The target, a DUF1508 domain-containing protein from Apibacter, poses a problem of mixed chemistry. Its binding site spreads over strands and loops, where aromatic rings and small alanines lie among acidic, basic and neutral polar side chains. A binder has to cover the nonpolar patches without leaving the neighbouring polar groups short of partners.

Target sequence: MIYPRNNKKFYFEIDKNEDNLFYFQLKDEEGNIYLERGAYTYKTNCKHGIKSVIRNSKNRERFIIKQASNKKWTCSLTAGNGRAIAFTPYFKTKFRIEKFVEDLPRKVHLAKFSDKTKRIPQWTINN

Starting 90-residue minibinder: DYDLSSFIRFLLGVPSDDLPKDPEARFDFYEKAIKKSLELLKKGKEPSSVSSESDPLFEALWWLDGASAEQLRVLLRILRRKRRRYRRQQ

Modelled complex:
Amino acid sequence: MIYPRNNKKFYFEIDKNEDNLFYFQLKDEEGNIYLERGAYTYKTNCKHGIKSVIRNSKNRERFIIKQASNKKWTCSLTAGNGRAIAFTPYFKTKFRIEKFVEDLPRKVHLAKFSDKTKRIPQWTINN
Amino acid sequence: DYDLSSFIRFLLGVPSDDLPKDPEARFDFYEKAIKKSLELLKKGKEPSSVSSESDPLFEALWWLDGASAEQLRVLLRILRRKRRRYRRQQ
């Protein structure tokens, strides 16, 4: 092995924005973002989104690569009905997004869970 | 800024150089994108069916693809509230 492989940890992280909308990001320990989706009104819907990413990332054909209007490249992960469930960052070249997407199933498989909102009051709960 | 951070994160994913610089034009663009996304969802159509990749609207529709009608309506309410706040400050 010429380069030692970094035993990097990956997390699906749930957080809440200033408009009380939940979102998730697949991140590493350095804060690099690999996949994200947001604007959930309830945390449970956000968690369902993460489960959908885990399920669908096992199918390579559900990764749809496209060139954006800024000429950078990005990828959506889709569910079986064709609707987008998460998005990657942008990359300068098609080759870089292709390489990035090739490794995404491994990162998703290894990912643990981190809920940065684990004490957020829920108005429907006795708090 | 108009406290659009959550809107930008959800709606565009990344900033686009093609976005209007005038604040009112930006609000018009965001509202148009959300409303069009609701129309596409209702009709079961994809963003590529109604706009070209060179259109800044395509980027917004692409980012919004997969959002539920509930999510889009919440975003529209937030956008309209932020727009009213902006106008009061003028």

Every structure and binding effect described here comes from computation, not measurement. Each mutant is built on the best design so far, called the baseline, and compared with it. Substitutions always refer to the binder.

## Mutant 1

With E53R/E59A/E70K, predicted binding is reduced. In the baseline, Glu59 in helix 3 packs against target Ala68 and Ser69 and hydrogen-bonds to the Ser69 backbone, while Glu70 in helix 4 hydrogen-bonds to target Thr41. Loop residue Glu53 has no stable partner. The mutant cannot be placed reliably, so disruption of those bonds is only a possible explanation.

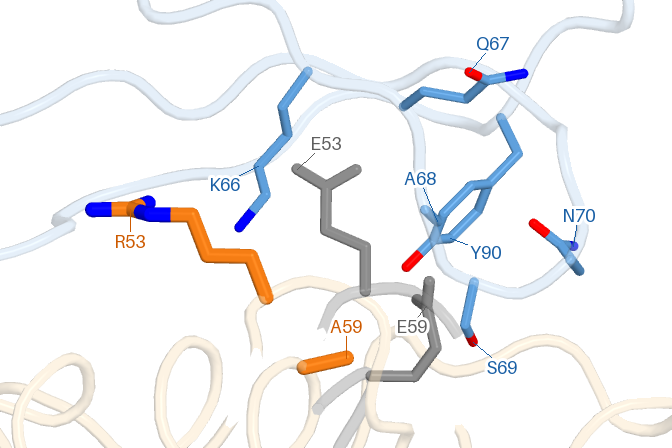
E59A and E53R near target Ala68, Ser69 and Tyr90, with old side chains gray, new ones orange and target residues blue. These views use one predicted model apiece and draw its polar contacts as dashes; the text counts only contacts that most of the models share.

## Mutant 2

F10Q/L11Q/E46S ranks higher and becomes the baseline. In helix 1, position 10 gives up its packing on target Arg37, Gly38 and Ala39, while Gln11 now reaches Ala39. Loop position 46 stays out of contact. Binder Trp62 gains target Thr74 and Trp63 gains a backbone hydrogen bond to target Arg37, although Val74 leaves target Thr41. Removing the phenyl ring may let helix 3 settle better.

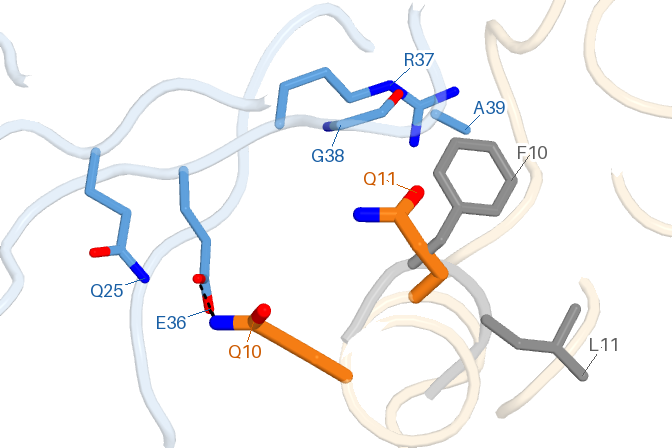
F10Q and L11Q beside target Arg37, Gly38 and Ala39, with the old binder laid onto the new pose.

## Mutant 3

Q11T/W63R/R81V makes the modelled interaction stronger, and all three substitutions are carried forward. Thr11 still rests on target Ala39. In helix 3, Arg63 keeps tryptophan's backbone bond to target Arg37 and packing on Phe87, but loses Tyr90. Val81 in helix 4 gives up a salt bridge to target Asp19. New hydrogen bonds from binder Asp17 and Asp18 to target Asn70 and Ser69, respectively, may outweigh these losses.

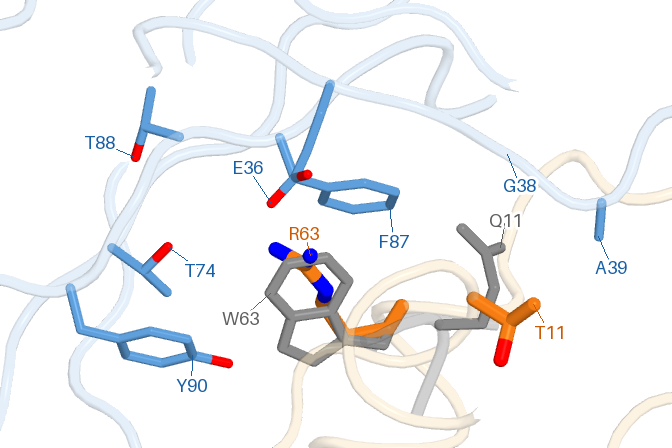
W63R and Q11T with target Glu36, Ala39, Phe87 and Tyr90.

## Mutant 4

For P15Q/P56E/R63M, computed binding goes down sharply. Baseline Pro15, in a loop, lies against target Asn70 and Tyr90, Pro56 in helix 3 against Ser69, and Arg63 against Phe87. No dependable model of the new complex emerges. Losing two rigid prolines and a positive charge together could disturb both shape and chemistry.

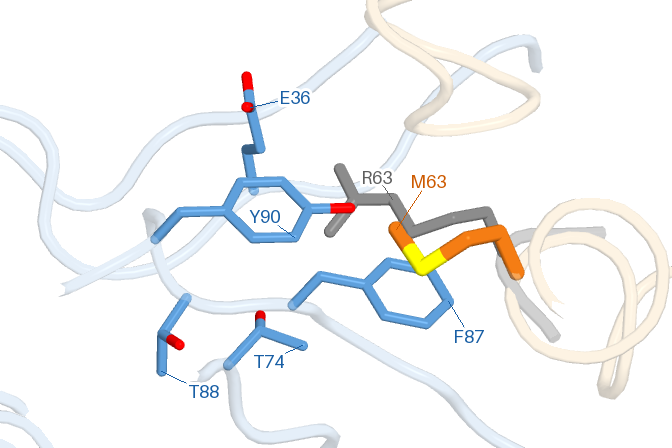
R63M near target Glu36, Phe87 and Tyr90.

## Mutant 5

S51R/D55V/Q71E ranks lower. In helix 4, Glu71 trades a hydrogen bond to the target Ala39 backbone for a salt bridge with Arg37. Of the loop residues, Val55 packs on target Ser69 and Arg51 finds no partner. Binder Phe7 gains target Leu21, but Pro15 loses target Tyr90, and Asp17 and Asp18 lose contacts with Asn70. The additions apparently fail to repay these losses.

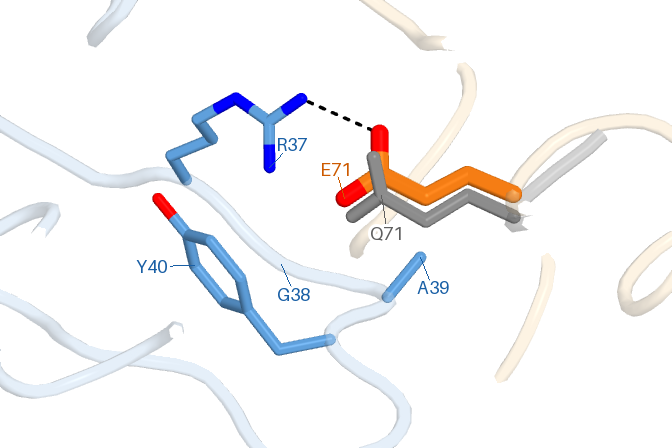
Q71E beside target Arg37 and Ala39.

## Mutant 6

Predicted binding is improved by T11Q/E59N/A67L, giving a new baseline. Gln11 adds a hydrogen bond to the target Ala39 backbone. Asn59 leaves target Tyr90 but keeps Ala68 and hydrogen-bonds to Lys66 and Ser69. In the loop after helix 3, Leu67 packs on target Arg37 and Ala39, where alanine only grazed Arg37 and Arg83. Better filling and new polar contacts plausibly offset the loss of binder Gly66's backbone bond to target Arg83.

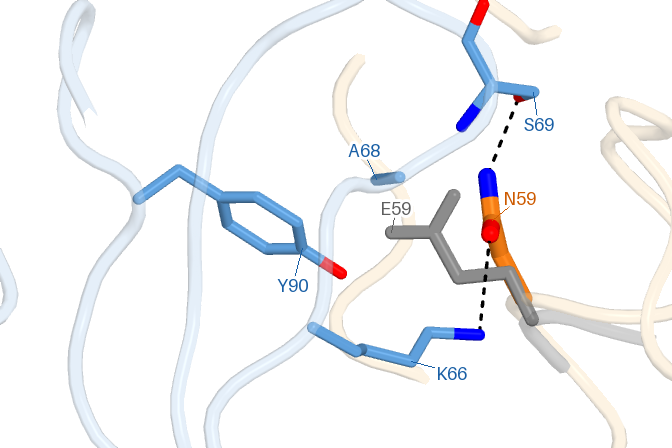
E59N among target Lys66, Ala68, Ser69 and Tyr90.

## Mutant 7

Q10Y/G66Q leaves the modelled interaction much weaker. Tyr10 keeps the packing on target Tyr23 that Gln10 makes in this baseline, but loses its hydrogen bond to Asn17. Loop residue Gln66 presses on target Arg37, which glycine only brushed, and binder Arg63 and Leu67 both lose their hold on that residue. A side chain at 66 may crowd the loop.

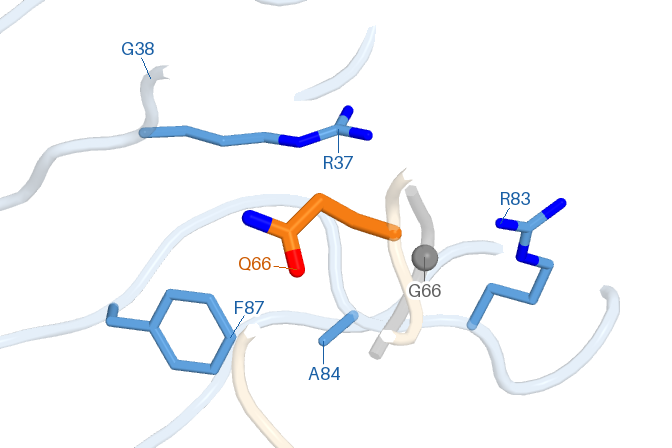
G66Q near target Arg37, Arg83 and Ala84.

## Mutant 8

Q10I/L41A/R63F ranks far lower. Ile10 packs on target Tyr23 and Gly38 but cannot hydrogen-bond to Asn17. Ala41 in helix 2 loses a marginal contact with target Arg83. Phe63 preserves arginine's contacts with target Arg37 and Phe87. These modest differences hardly explain so large a drop.

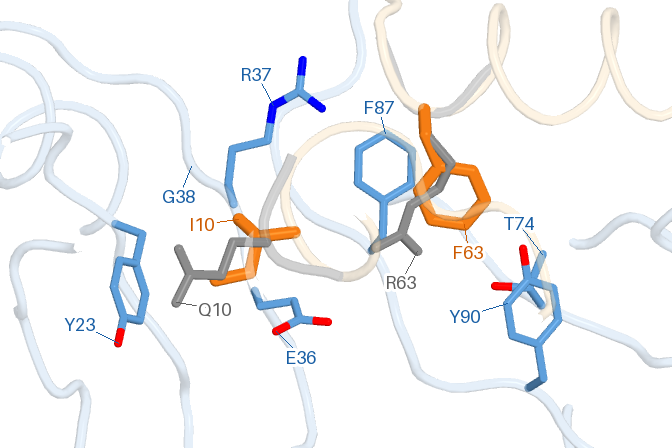
R63F and Q10I with target Tyr23, Gly38 and Phe87.

## Mutant 9

With P15H/D17E/N59E, predicted binding is essentially unchanged, and the baseline stays. His15 keeps target Tyr90 but loses Asn70. Loop residue Glu17 retains its bond to target Asn70 and adds a salt bridge to Lys72. Glu59 pairs with target Lys66 and regains Tyr90, but loses Ser69. Gains and losses seem to cancel.

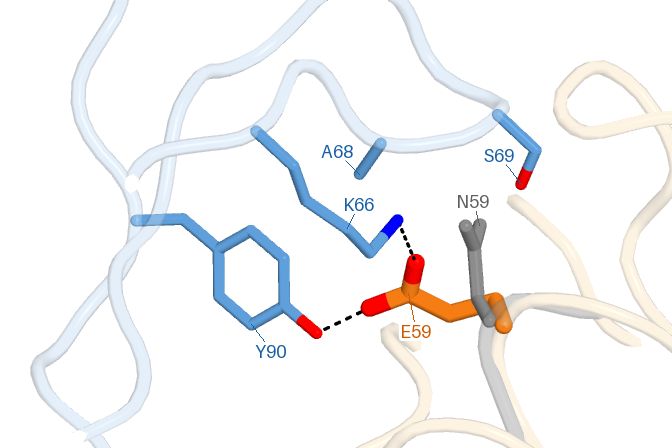
N59E beside target Lys66, Ser69 and Tyr90.

## Mutant 10

Computed binding goes down steeply with Q10M/D17N/G66D. Baseline Gln10 and Asp17 hydrogen-bond to target Asn17 and Asn70, respectively, and Gly66 skims target Arg37, Arg83 and Ala84. The mutant's placement is too uncertain to interpret, but offering an acid near two arginines does not rescue this combination.

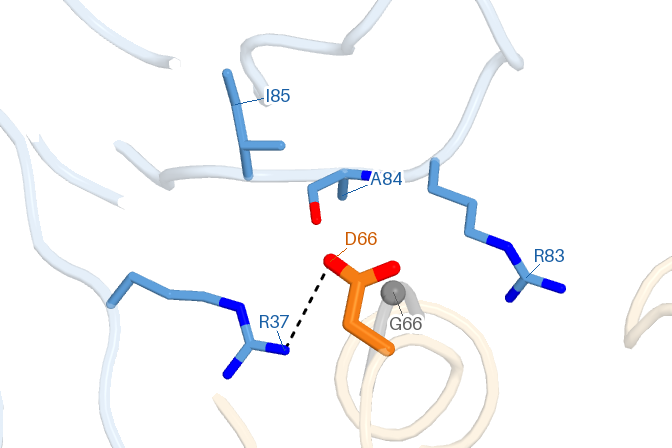
G66D near target Arg37, Arg83 and Ala84.

## Mutant 11

S46N/D65N/L67I gives a weaker modelled interaction. Position 46 remains out of contact. Neutralizing loop residue Asp65 removes its salt bridge to target Arg83, and its backbone bond to Arg37 goes too. Ile67 keeps target Arg37 but loses Ala39, which binder Leu75 also leaves. New hydrogen bonds from binder Gln71 to target Thr41 apparently cannot compensate for the loosened loop.

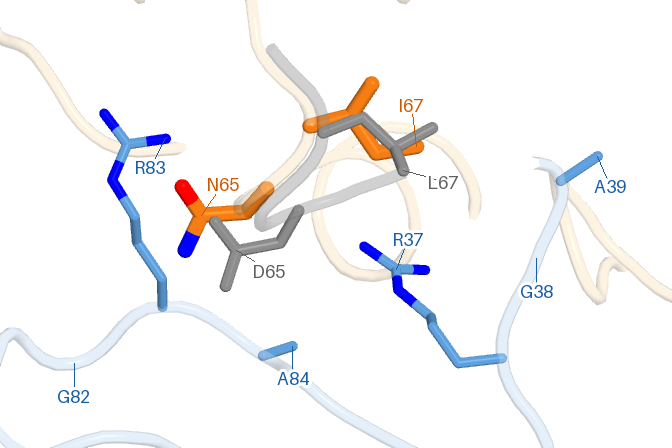
D65N and L67I near target Arg37, Ala39 and Arg83.

## Mutant 12

Q71N/I78E greatly reduces predicted binding. Asn71 keeps the bond to the target Ala39 backbone and adds one to Thr41, although binder Leu67 loses Ala39. In helix 4, Ile78 packs on target Asp19 and Leu21, whereas Glu78 loses Leu21 and puts its negative charge beside Asp19. Repulsion and lost hydrophobic packing are the likeliest causes.

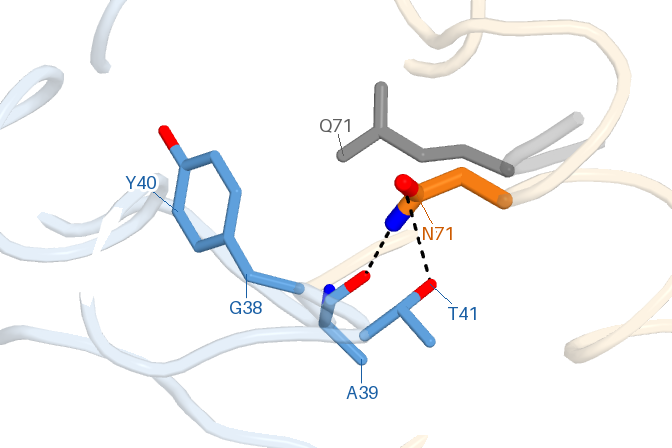
Q71N beside target Ala39 and Thr41.

## Mutant 13

D55I/N59E/R63W ranks much lower. Ile55 packs on target Ser69, which aspartate only brushed. Glu59 also engages Ser69 but loses the bond to target Lys66. Trp63 retains target Arg37 and Phe87. The contacts leave the size of the drop unexplained. Since N59E was tolerated in mutant 9, suspicion leans toward the other two substitutions.

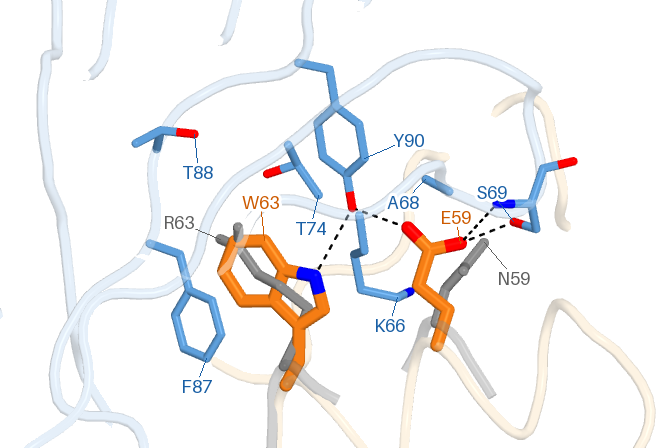
R63W and N59E with target Lys66, Ser69 and Phe87.

## Mutant 14

With L4G/A60L, computed binding goes up, and the pair is carried forward. Neither loop position 4 nor position 60 in helix 3 has a steady target contact before or after, so any benefit is presumably indirect, perhaps through the binder's own packing. In the new baseline, Arg63 also forms a salt bridge with target Glu36, packs on Tyr90 and hydrogen-bonds to the Thr88 backbone.

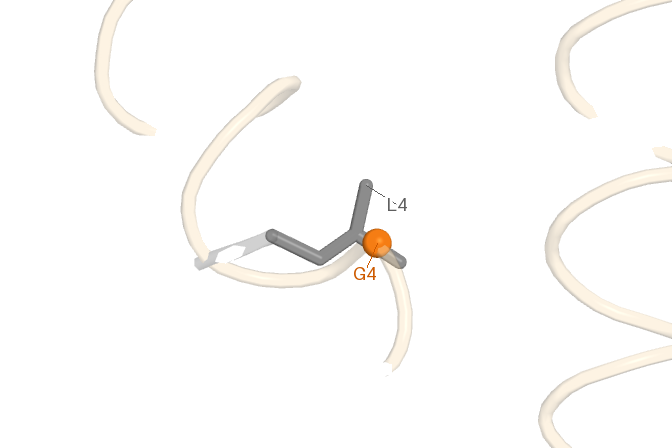
L4G, with no target residue close enough to be drawn.

## Mutant 15

The modelled interaction gets far weaker with Q11N/P15E/R63E. Baseline Gln11 now hydrogen-bonds to target Asn17, and Pro15 rests on Tyr90. No trustworthy binding arrangement is found for the mutant. Still, reversing the charge at 63 would be expected to turn attraction to target Glu36 into repulsion.

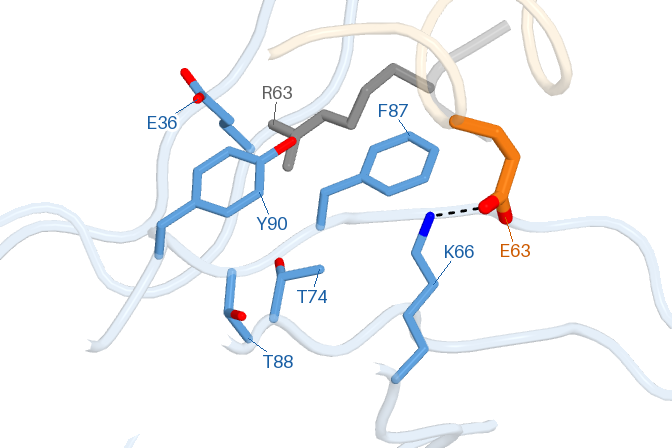
R63E near target Glu36, Phe87, Thr88 and Tyr90.

## Mutant 16

For F58K/W62K/R63Y, predicted binding is severely reduced. In baseline helix 3, Phe58 packs on target Lys66, and Trp62 spans Lys66, Thr74, Ser76 and Phe87. The new complex cannot be modelled with confidence. Lysines would replace broad rings with positive charges near target Lys66, and tyrosine cannot supply Arg63's salt bridge.

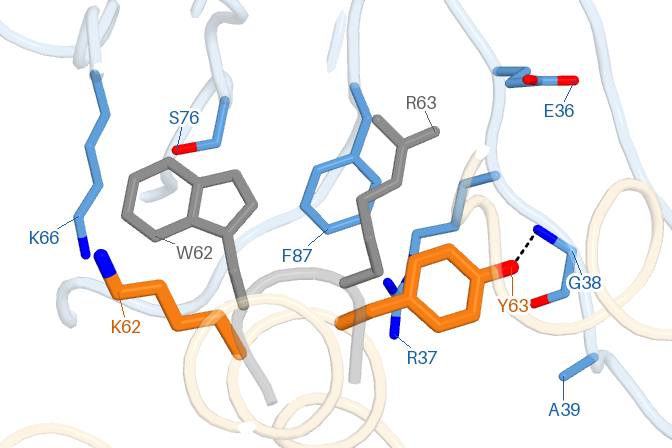
R63Y and W62K near target Glu36, Lys66, Ser76 and Phe87.

## Mutant 17

P15F/E53S/L67Y ranks below the baseline. Phe15 still packs on target Tyr90, and Ser53 retains a backbone-to-backbone hydrogen bond with target Ser69. Tyr67 adds target Gly38 to leucine's contacts with Arg37 and Ala39, and binder Val74 reaches target Leu21. The added contacts do not account for the decline.

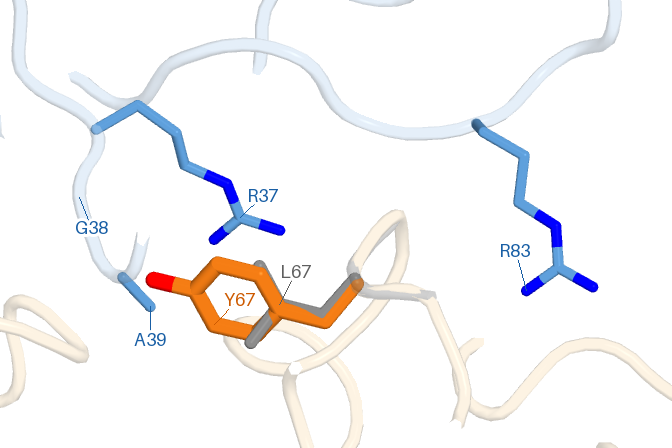
L67Y against target Arg37, Gly38 and Ala39.

## Mutant 18

Computed binding goes down with Q11F/Q71E. Phe11 exchanges a hydrogen bond to target Asn17 for packing on Asn17, Tyr23 and Gly38. Glu71 again swaps the target Ala39 backbone for a salt bridge with Arg37. Binder Gly66 gains a backbone bond to Arg37, but Arg63 and Asp65 lose theirs, and Arg63 also loses target Thr88. Disruption of this network probably outweighs the gains.

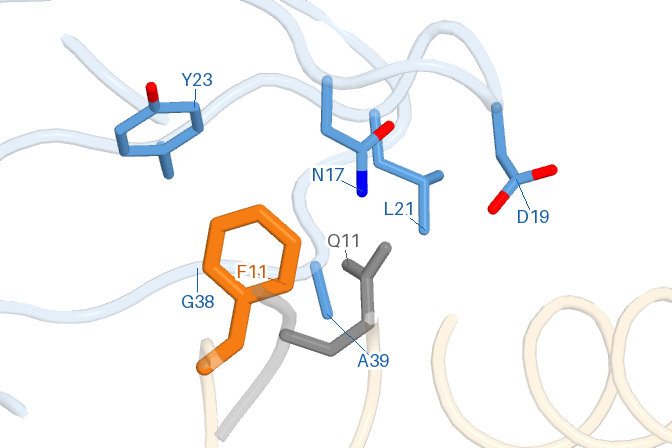
Q11F near target Asn17, Tyr23 and Gly38.

## What the target wants

The best design is mutant 14, which differs from the start by L4G/F10Q/L11Q/E46S/E59N/A60L/W63R/A67L/R81V. It ranks far higher than the start, and its interface is predicted with confidence.

Final sequence: DYDGSSFIRQQLGVPSDDLPKDPEARFDFYEKAIKKSLELLKKGKSPSSVSSESDPLFNLLWRLDGLSAEQLRVLLRILRVKRRRYRRQQ

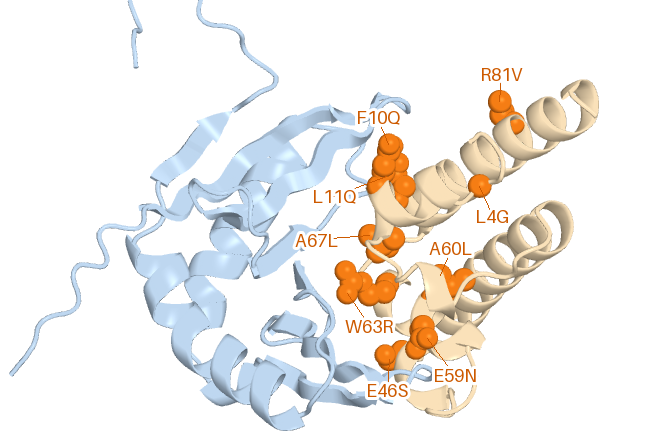
The whole final complex, with the target pale blue, the binder pale orange and side chains that differ from the start as orange spheres.

Because substitutions always came in groups, preferences at single positions remain inferences. The predictions favor an interface centred on helix 3, with aromatic Phe58 and Trp62 against target Lys66, and Trp62 extending to Phe87. At 63 they favor arginine, which can both pack on rings and pair with target Glu36; every mutant that replaced it ranks far lower. Position 59 suits a hydrogen-bonding side chain near target Lys66 and Ser69.

In the following loop, the models favor Asp65, a compact Gly66, and Leu67 over target Arg37 and Ala39. Helix 4 contributes neutral Gln71 and hydrophobic Leu75 at target Ala39, hydrophobic Ile78 at Leu21, and positive Lys82 at Glu18 and Asp19. Toward the binder's N-terminus, glutamines are favored at 10 and 11, along with Pro15 on target Tyr90 and an acid at 17 near target Asn70 and Lys72.

The predictions argue against acids at 63, 71 or 78, lysines in place of the helix 3 rings, a side chain at 66, and hydrophobic replacements for Gln10. Extra packing or a new salt bridge appears to be a poor trade when it costs the backbone hydrogen bonds around target Arg37 and Ala39.